Q: What stands out most at this site is a glutamate, held on a helix whose exposed neighbours are mostly lysine and arginine. The target is small ribosomal subunit protein bS20, and the binder is an antibody Fv with a heavy chain (HC) and a light chain (LC). Which residue is it, and what meets it at the start?

Target sequence: MANIKTAKKMILVHERRRKRNVSVKTRIKNVFKAAIATLEKENSAEVRAQSLSAASSTIDKAVAKGIVHKNKAARRKSRLARKINAANAQA

Starting binder, HC then LC: VH: QVQLVQSGAEVKKPGASVKVSCKASGFTFTYYNIHWVRQAPGQRLEWMGWINPNNGNTIYDAKFQGRVTITRDTSASTAYMELSSLRSEDTAVYYCARDFGSFTIFGVWGQGTLVTVSS VL: DIVMTQSPDSLAVSLGERATINCKSSQSIEDEELSMFELAWYQQKPGQPPKLLIYWGDSRRSGVPDRFSGSGSGTDFTLTISSLQAEDVAVYYCKQYKYGTTFGGGTKVEIK

The two are predicted to dock like this:
Amino acid sequence: MANIKTAKKMILVHERRRKRNVSVKTRIKNVFKAAIATLEKENSAEVRAQSLSAASSTIDKAVAKGIVHKNKAARRKSRLARKINAANAQA
Amino acid sequence: QVQLVQSGAEVKKPGASVKVSCKASGFTFTYYNIHWVRQAPGQRLEWMGWINPNNGNTIYDAKFQGRVTITRDTSASTAYMELSSLRSEDTAVYYCARDFGSFTIFGVWGQGTLVTVSS
Amino acid sequence: DIVMTQSPDSLAVSLGERATINCKSSQSIEDEELSMFELAWYQQKPGQPPKLLIYWGDSRRSGVPDRFSGSGSGTDFTLTISSLQAEDVAVYYCKQYKYGTTFGGGTKVEIK
């Protein structure tokens, strides 16, 4: 009886953590897509910097929560920044 | 209205050259790379090359290196593609397209220019 | 270099039904640093230039109806039209943009 109840509780805890992690990863994907979308239209460097800052903040919070490894987050931010900087340099 | 407007259809003989224009409006011409893509009848789209209109730098696909020249006139907000030593297999619709700055994603296309090469 | 292979070459789908178009790259087109796939889908109607529908594999461009969706990973990608409309009759092309840029051979979609 007690072992069955404990096992059911652990299943529910694991499912809630999985849903949270998926939601956070989806939010990261969406803010990165939004930052890249600033390149399609003629946006100011300031608008593009704000979108990069939002993406960076979102992924950094996920690192603090242990959802994304810090080295992966650093590579993603650096790659995005290089692409935005290249577009700004052509402007 | 962000748009690219191309010059009209051309009929050429083998061995001739063709120069197609692509006039930009509704955006700052020098901020985006302009690409040239062609489509022969019933065939897939084929990338030819691009120009950075700010500095005039070009990159060409190896298939067209030596025959294609892409240029621009910044005062006219116009890019040009010239293809020399034309052959019948160069018969195609030629498109210009604007990318997403740092990514080769084509969000704005010209209407296309049919170039027919026949003897 | 990189080859993009589409299947089928053509397909006929009843109005309101699902159309599924496949695209396969000869090698991975993931930007591993961004964790995103460098794949776009274009729609082309007769006498018209291509129109961008989807980029990054699954990102719908603003103004594109939500019946269009992209999915896939690695080398295998799918464009799905969940409920085919009359205006969706066109040729659909995938394109990779990681290694230069290369279009697929196209898939013609018709109403059955």

A: It is target E40, with residues counted sequentially along each chain. LC R61 pairs with its charge, HC F100 rests against it, and HC R98 hydrogen-bonds to its backbone. Around it, LC D31, E33 and D58 answer the target's arginines and lysines, while HC S102 and F103 meet K83. At the far edge, HC CDR1 and N52 reach E42 and Q90. No one has measured binding here; the structures and the effects alike are a prediction model's output.

Q: The first step takes two CDR-L1 substitutions, LC S35N/LC E38Q. Does the binder become less sticky toward the target?

A: No, it is predicted to stay about equally sticky, so the starting design remains the template. S35 lies against target R76; N35 instead hydrogen-bonds to K72. E38 has no steady partner, and Q38 only grazes R79. One modest polar contact replaces another, which probably explains the small effect.

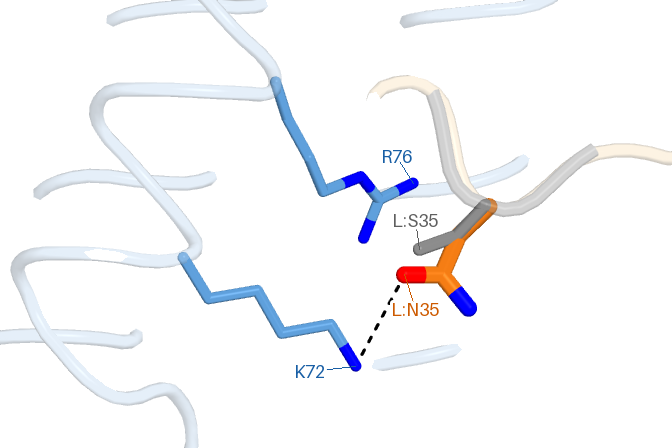
LC S35N near target K72 and R76, with the old side chain gray, the new one orange and the target's residues blue. In every panel, a dashed line is a polar contact in that particular model; only those that persist from model to model count as bonds in the text.

Q: Next come HC F100L in CDR-H3 and LC L34D in CDR-L1. Keep the pair or drop it?

A: Drop it; predicted binding suffers badly. L100 still touches E40. L34 nestles against target F32, R79 and L80, and its backbone bonds to R76; D34 trades all that for a salt bridge with R76. The pose shifts too, and HC N33 loses Q90. A likely reason is that a charged side chain cannot replace leucine's greasy packing, though the two substitutions are not separated.

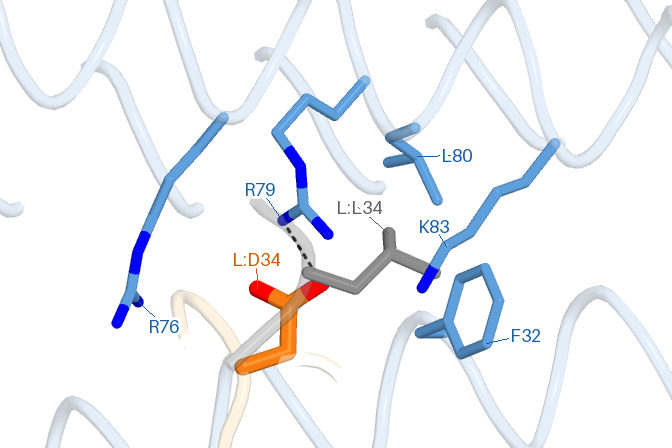
LC L34D near target F32, R76, R79, L80 and K83.

Q: From the same template, take HC Y31T in CDR-H1 with LC D58E in CDR-L2. Does this weaken the interaction?

A: Yes, the model expects weaker binding. Y31 spans target E42 and A91, while T31 reaches only A91, perhaps because it is so much smaller. E58 keeps D58's salt bridges with K29 and K33. Elsewhere, HC N52 loses its hydrogen bond to Q90 and LC S59 its bond to K33. The template stands.

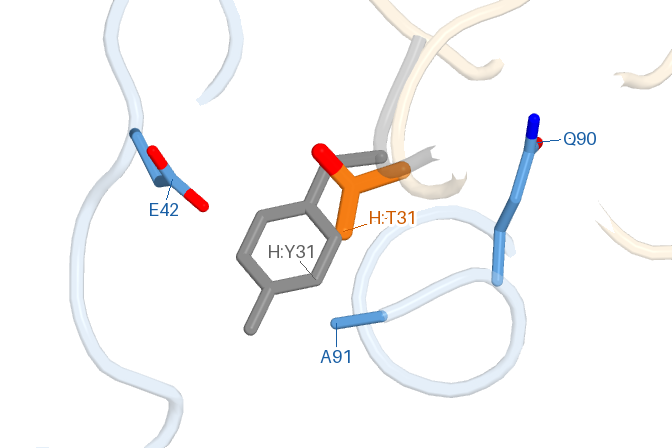
HC Y31T near target E42, Q90 and A91.

Q: Now HC F27Q, at the edge of CDR-H1, joins LC E33Q in CDR-L1. Will these let the binder engage the target more strongly?

A: No, about as strongly, by prediction, and the template is unchanged. Residue 27 just brushes E42 either way. E33 lies on R79 and forms a salt bridge with R82; Q33 keeps the first contact and turns the second into a hydrogen bond. A neutral amide can still bond to arginine, which may be why little is lost.

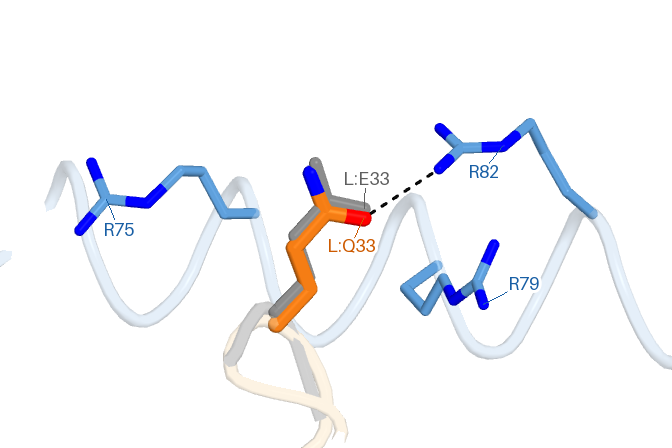
LC E33Q near target R75, R79 and R82.

Q: Two CDR-H3 substitutions follow, HC F100W/S102R. Positive, negative or null for affinity?

A: Negative, most likely; the template stays. W100 covers E40 much as F100 does. S102 is small but busy, bonding to K83 through both backbone and side chain and reaching the backbone of A87. R102 turns to A86 instead. Losing the bonds to K83 is the likelier cost, although the pair is tested only together.

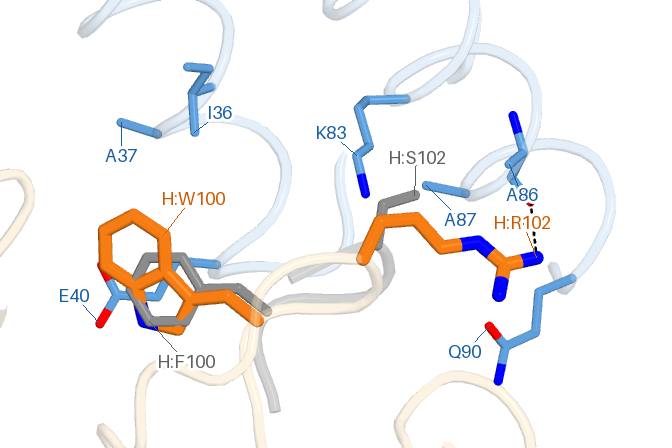
HC F100W and S102R near target I36, A37, E40, K83, A86, A87 and Q90.

Q: Try HC F100W again, now with HC N54S in CDR-H2 and LC M36L in CDR-L1. Does this variant bind more tightly than the template?

A: Yes, it is predicted to bind more tightly, and all three substitutions carry forward. W100 now reaches I36 as well as E40, and its larger aromatic surface may help. L36 lies along K29 and K33, where M36 touches K33 and I36. Position 54 merely skims Q90 before and after. The gain belongs to the trio, not to any one member.

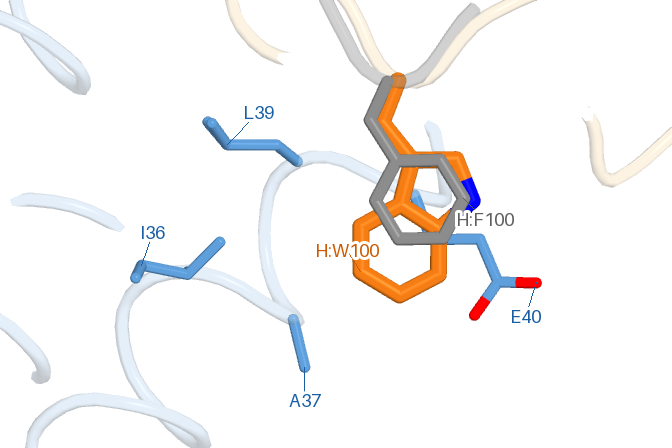
HC F100W near target I36, A37, L39 and E40.

Q: On this new template, HC Y31F/W100Q/S102Y changes CDR-H1 once and CDR-H3 twice. Is the binder less sticky?

A: Yes, far less sticky, according to the model, so the template is kept. The old side chains hold E42 and A91 (Y31), I36 and E40 (W100), and K83 and A87 (S102). For the variant, the model settles on no reliable placement, so there are no new contacts to compare. Polar glutamine is a poor stand-in for tryptophan's hydrophobic surface, which may contribute.

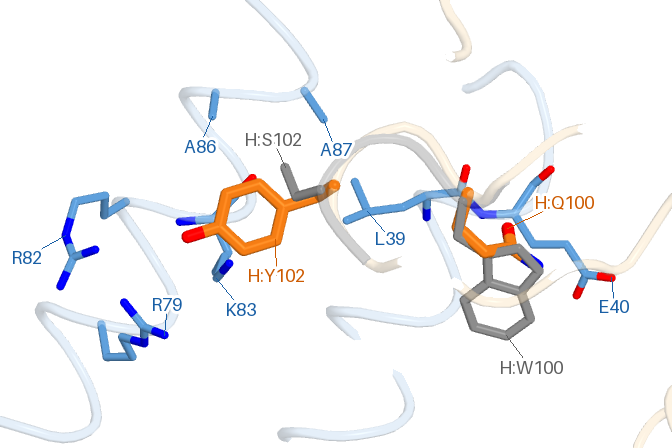
HC W100Q and S102Y, laid onto the earlier pose, near target L39, E40, R79, R82, K83, A86 and A87.

Q: Two CDR-H1 substitutions come next, HC F27Y/Y31K. Keep them or drop them?

A: Keep them; predicted binding improves, and both enter the template. Y27 still only brushes E42. K31 gives up Y31's contact with A91 but stays on E42 and adds a salt bridge to it. Nearby, HC T30 gains a bond to the backbone of A91, and HC Y32 one to that of L39. Opposite charges meeting at E42 offer a plausible reason, though Y27 is not ruled out.

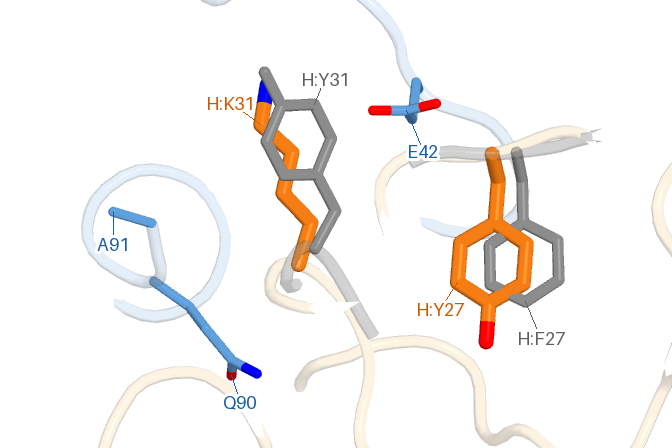
HC F27Y and Y31K near target E42, Q90 and A91.

Q: The LC takes S35A in CDR-L1 and W56L in CDR-L2. Does the interaction weaken?

A: No, it is predicted to tighten, and both substitutions join the template. S35 now only skims K72 and R76, whereas A35 sits firmly on R76. L56 keeps W56's contacts with K33 and I36 using a smaller side chain. HC W100 also gains L39, and LC D31 adds packing to its salt bridge with R79. Compact, nonpolar side chains seem to suit both places, but their shares are unknown.

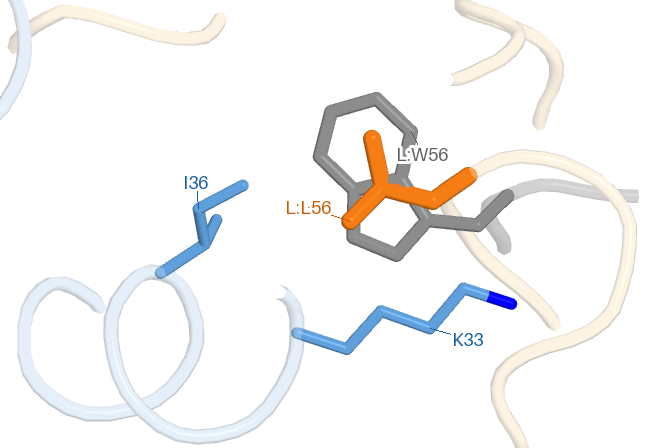
LC W56L near target K33 and I36.

Q: HC Y27K/HC Y32F/LC L36W is next, touching CDR-H1 and CDR-L1. Will it engage the target more strongly?

A: No, less strongly, by prediction, and the template remains. HC Y32 bonds through its side chain to the backbones of L39, K41 and E42. HC F32 still leans on K41 and E42 but has no hydroxyl to make those bonds, a likely part of the cost. K27 finds no steady partner. W36 spreads over target F32, K33 and I36, and LC E33 picks up R75, yet HC T28 and T30 lose backbone bonds.

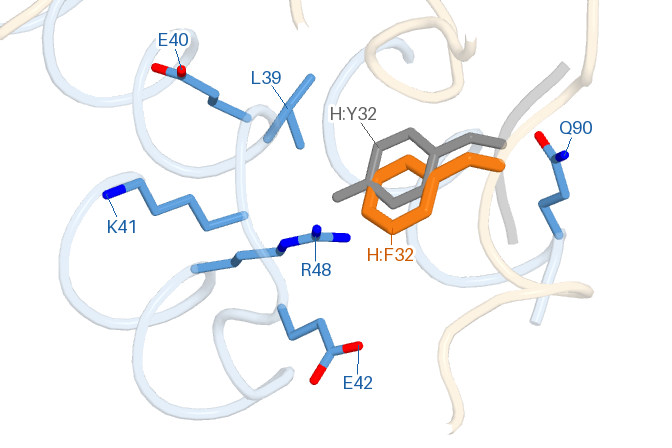
HC Y32F near target L39, E40, K41, E42, R48 and Q90.

Q: Two LC acids are replaced together, D31S in CDR-L1 and D58Y in CDR-L2. How does that rate for affinity?

A: Strongly negative, most likely, so the template is unchanged. D31 packs on R79 and forms a salt bridge with it; S31 has no steady contact. D58 bridges K29 and K33, while Y58 only lies against them. The salt bridge from LC E33 to R82 disappears as well. Removing negative charge from a basic surface is the probable cause, with the two positions not told apart.

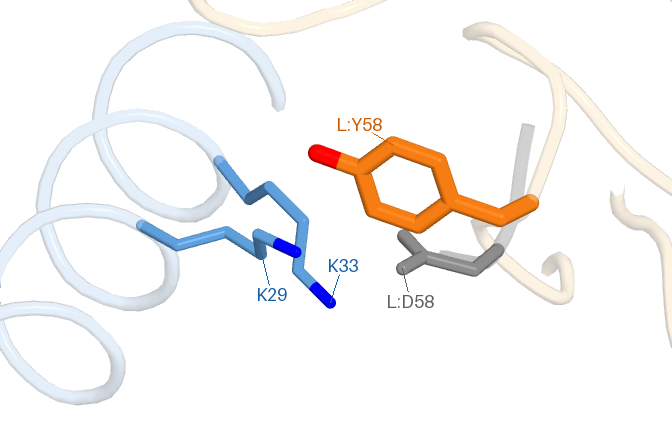
LC D58Y near target K29 and K33.

Q: Consider HC S102D in CDR-H3 with LC L34Y in CDR-L1. Does the variant bind more tightly than the template?

A: No; binding is predicted to be much weaker, and the template holds. D102 makes a salt bridge with K83 but gives up S102's hydrogen bonds there. Y34 leaves R79 and L80 for target F32 and R76. The pose shifts, and HC T30, N33 and N52 all lose Q90. Tyrosine may be too bulky for leucine's place, though the contacts cannot divide the blame.

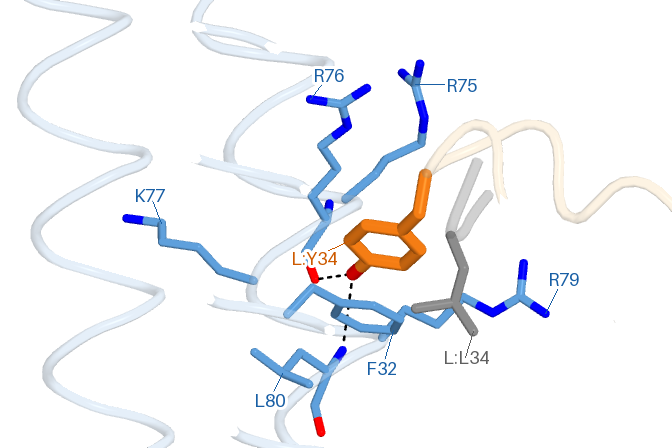
LC L34Y, with the old binder laid onto the new pose, near target F32, R75, R76, K77, R79 and L80.

Q: A wider step combines HC N52Y in CDR-H2, HC W100N in CDR-H3 and LC A35W in CDR-L1. Does the binder lose stickiness?

A: Yes, it is predicted to be less sticky, and the template stays. N52 both bonds to and packs on Q90; Y52 moves to N88 and A91. N100 keeps L39 but loses E40. W35 reaches K25 and I28 as well as R76, and the pose shifts. LC E33 gains R75, while HC Y32 loses its bond to L39. Tryptophan's size where alanine sat may drive the shift, but three changes are mixed here.

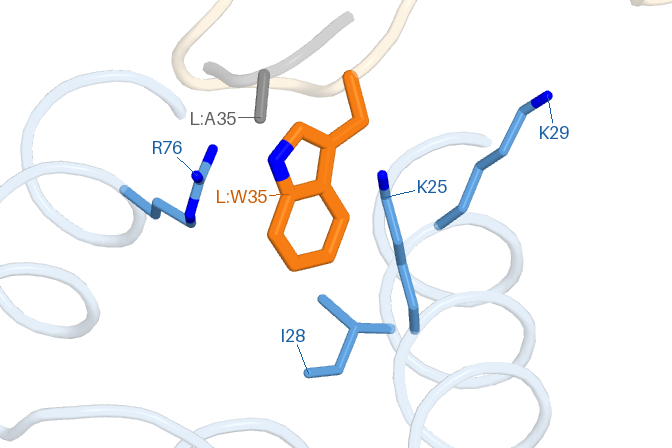
LC A35W near target K25, I28, K29 and R76.

Q: Would you keep HC N33D/HC S102D/LC L34F, with one change each in CDR-H1, CDR-H3 and CDR-L1?

A: Drop it; predicted binding suffers badly, and the template is untouched. N33 bonds to Q90, S102 to K83, and L34 packs on R79 and L80 while its backbone holds R76. The model finds no dependable pose for the variant, so its contacts cannot say which substitution does the harm.

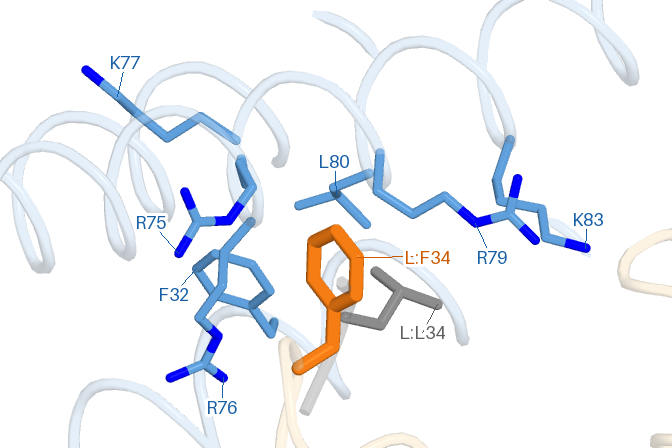
LC L34F, laid onto the earlier pose, near target F32, R75, R76, K77, R79, L80 and K83.

Q: HC T28N in CDR-H1 is paired with HC S102W in CDR-H3. Does that weaken the interaction?

A: Yes, by a large margin in the model, and the template stays. N28 keeps T28's backbone bond to E42 but not its side-chain bond. W102 packs on K83 and A86 yet makes none of S102's hydrogen bonds, a plausible loss since the indole is far bulkier than serine. HC K31 also loses its salt bridge with E42.

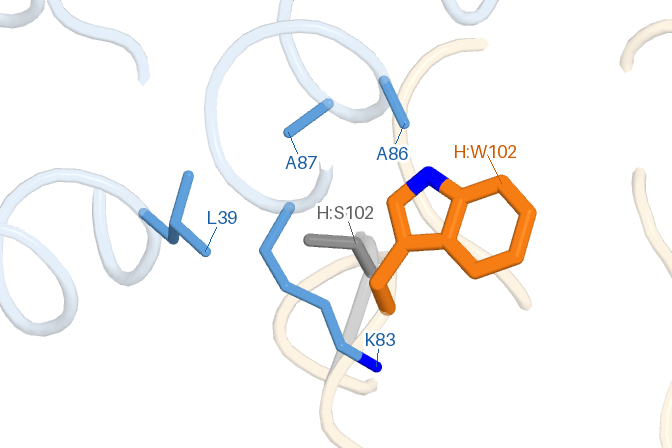
HC S102W near target L39, K83, A86 and A87.

Q: Now HC T30F in CDR-H1 meets LC E33Q/L34Y in CDR-L1. Will the binder hold the target more strongly?

A: No, far less strongly, by prediction, so the template is retained. F30 keeps the backbone bond to Q90 and packs on A91, but loses the side-chain bond to A91's backbone. Q33 drops R79 and R82 and merely skims V68, K72 and R76. Y34 swings to K25, I28 and R76, away from R79 and L80. Tyrosine's extra bulk may again be at fault, though not provably alone.

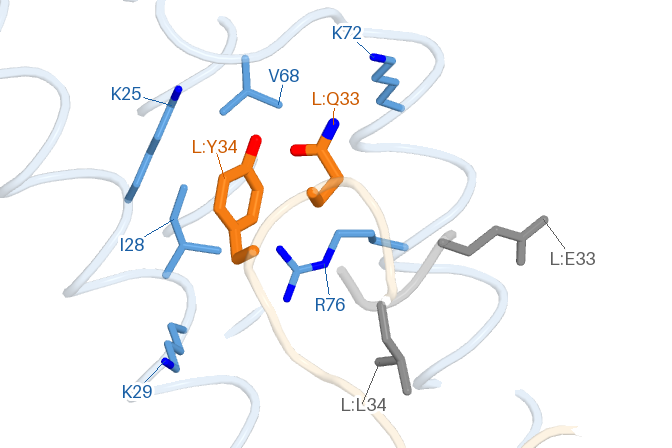
LC E33Q and L34Y, with the old binder laid onto the new pose, near target K25, I28, K29, V68, K72 and R76.

Q: Rate HC Y32V/LC D31K/LC D58E, which spans CDR-H1, CDR-L1 and CDR-L2.

A: Negative, most likely, and by a wide margin; the template is unchanged. HC V32 loses every side-chain bond Y32 makes, keeping only a backbone bond to Q90. LC K31 leaves R79 for target F32, while E58 holds K29 and K33 as D58 does. The pose shifts, and LC E32 takes over the salt bridge with R79. A positive lysine is probably unwelcome among arginines, but the cost is shared by an unknown split.

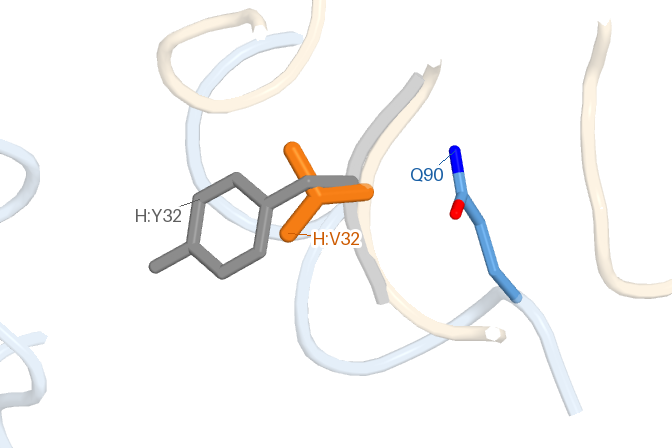
HC Y32V, with the old binder laid onto the new pose, near target Q90.

Q: Take LC L36F in CDR-L1 with LC D58G in CDR-L2. Does this variant bind more tightly than the template?

A: No, binding is predicted to be essentially unchanged, so neither substitution is adopted. F36 widens L36's contact with K29 and K33 to include target F32 and I36. G58 has no side chain to bridge K29 and K33 and just grazes K33. The broader aromatic contact may offset the lost charge.

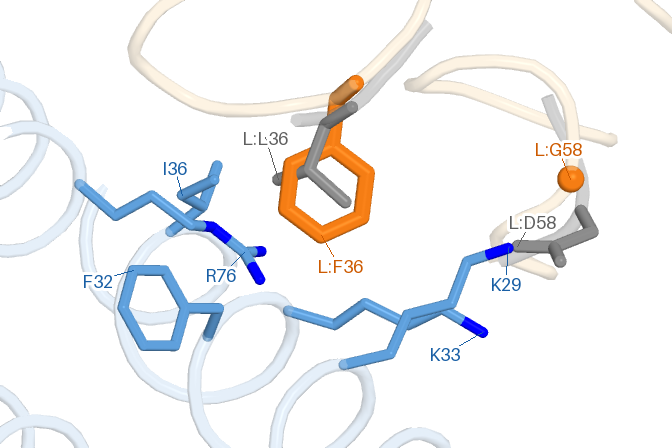
LC L36F and D58G near target K29, F32, K33, I36 and R76.

Q: Which design finishes as the template, and how does it compare with the start?

A: It is the one reached with LC S35A/W56L, which also carries HC F27Y, Y31K, N54S and F100W and LC M36L. It is predicted to bind far better than the starting design.

Final binder, HC then LC: VH: QVQLVQSGAEVKKPGASVKVSCKASGYTFTKYNIHWVRQAPGQRLEWMGWINPSNGNTIYDAKFQGRVTITRDTSASTAYMELSSLRSEDTAVYYCARDWGSFTIFGVWGQGTLVTVSS VL: DIVMTQSPDSLAVSLGERATINCKSSQSIEDEELALFELAWYQQKPGQPPKLLIYLGDSRRSGVPDRFSGSGSGTDFTLTISSLQAEDVAVYYCKQYKYGTTFGGGTKVEIK

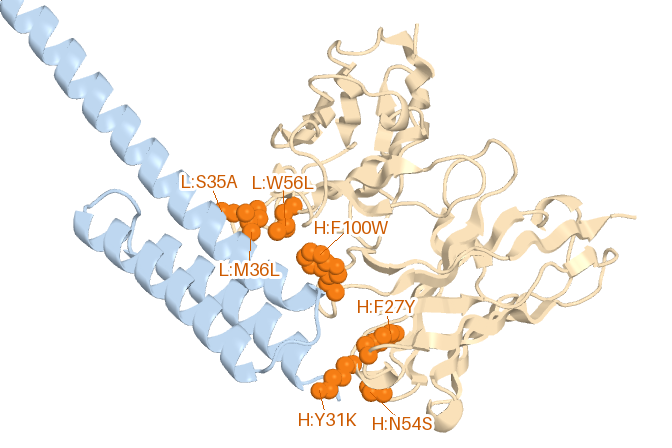
The whole final complex, with the target pale blue, the binder pale orange and the side chains that differ from the start as orange spheres.

Q: What, then, does this target want from a binder?

A: The predictions favor negative charge on the LC facing the basic helices. Keep D31 for R79, since both replacements tried there come in steps that lose heavily. E33 is more forgiving: glutamine is tolerated in one step but sits in a heavy loss in another. D58 suits K29 and K33, yet glycine beside L36F costs nothing overall, so it may be replaceable.

LC L34 favors staying leucine; aspartate, tyrosine and phenylalanine all appear in large losses. Near it, small or aliphatic side chains do well: alanine at 35 and leucine at 36 and 56, while tryptophan at 35 or 36 comes only in losing steps.

On the HC, a lysine at 31 suits E42, and tyrosine at 32 seems worth keeping for its hydroxyl. Position 100 favors a broad aromatic near I36, L39 and E40, not a small polar group. S102 favors remaining small and able to hydrogen-bond at K83, as arginine, tyrosine, aspartate and tryptophan all fall in losing steps. N33 and N52 are best left to hold Q90.

Avoid bulk where the fit is close, and avoid trading away acids that face arginine. Most of these substitutions were tried in company, so each lesson is a lead to test alone, not a settled rule.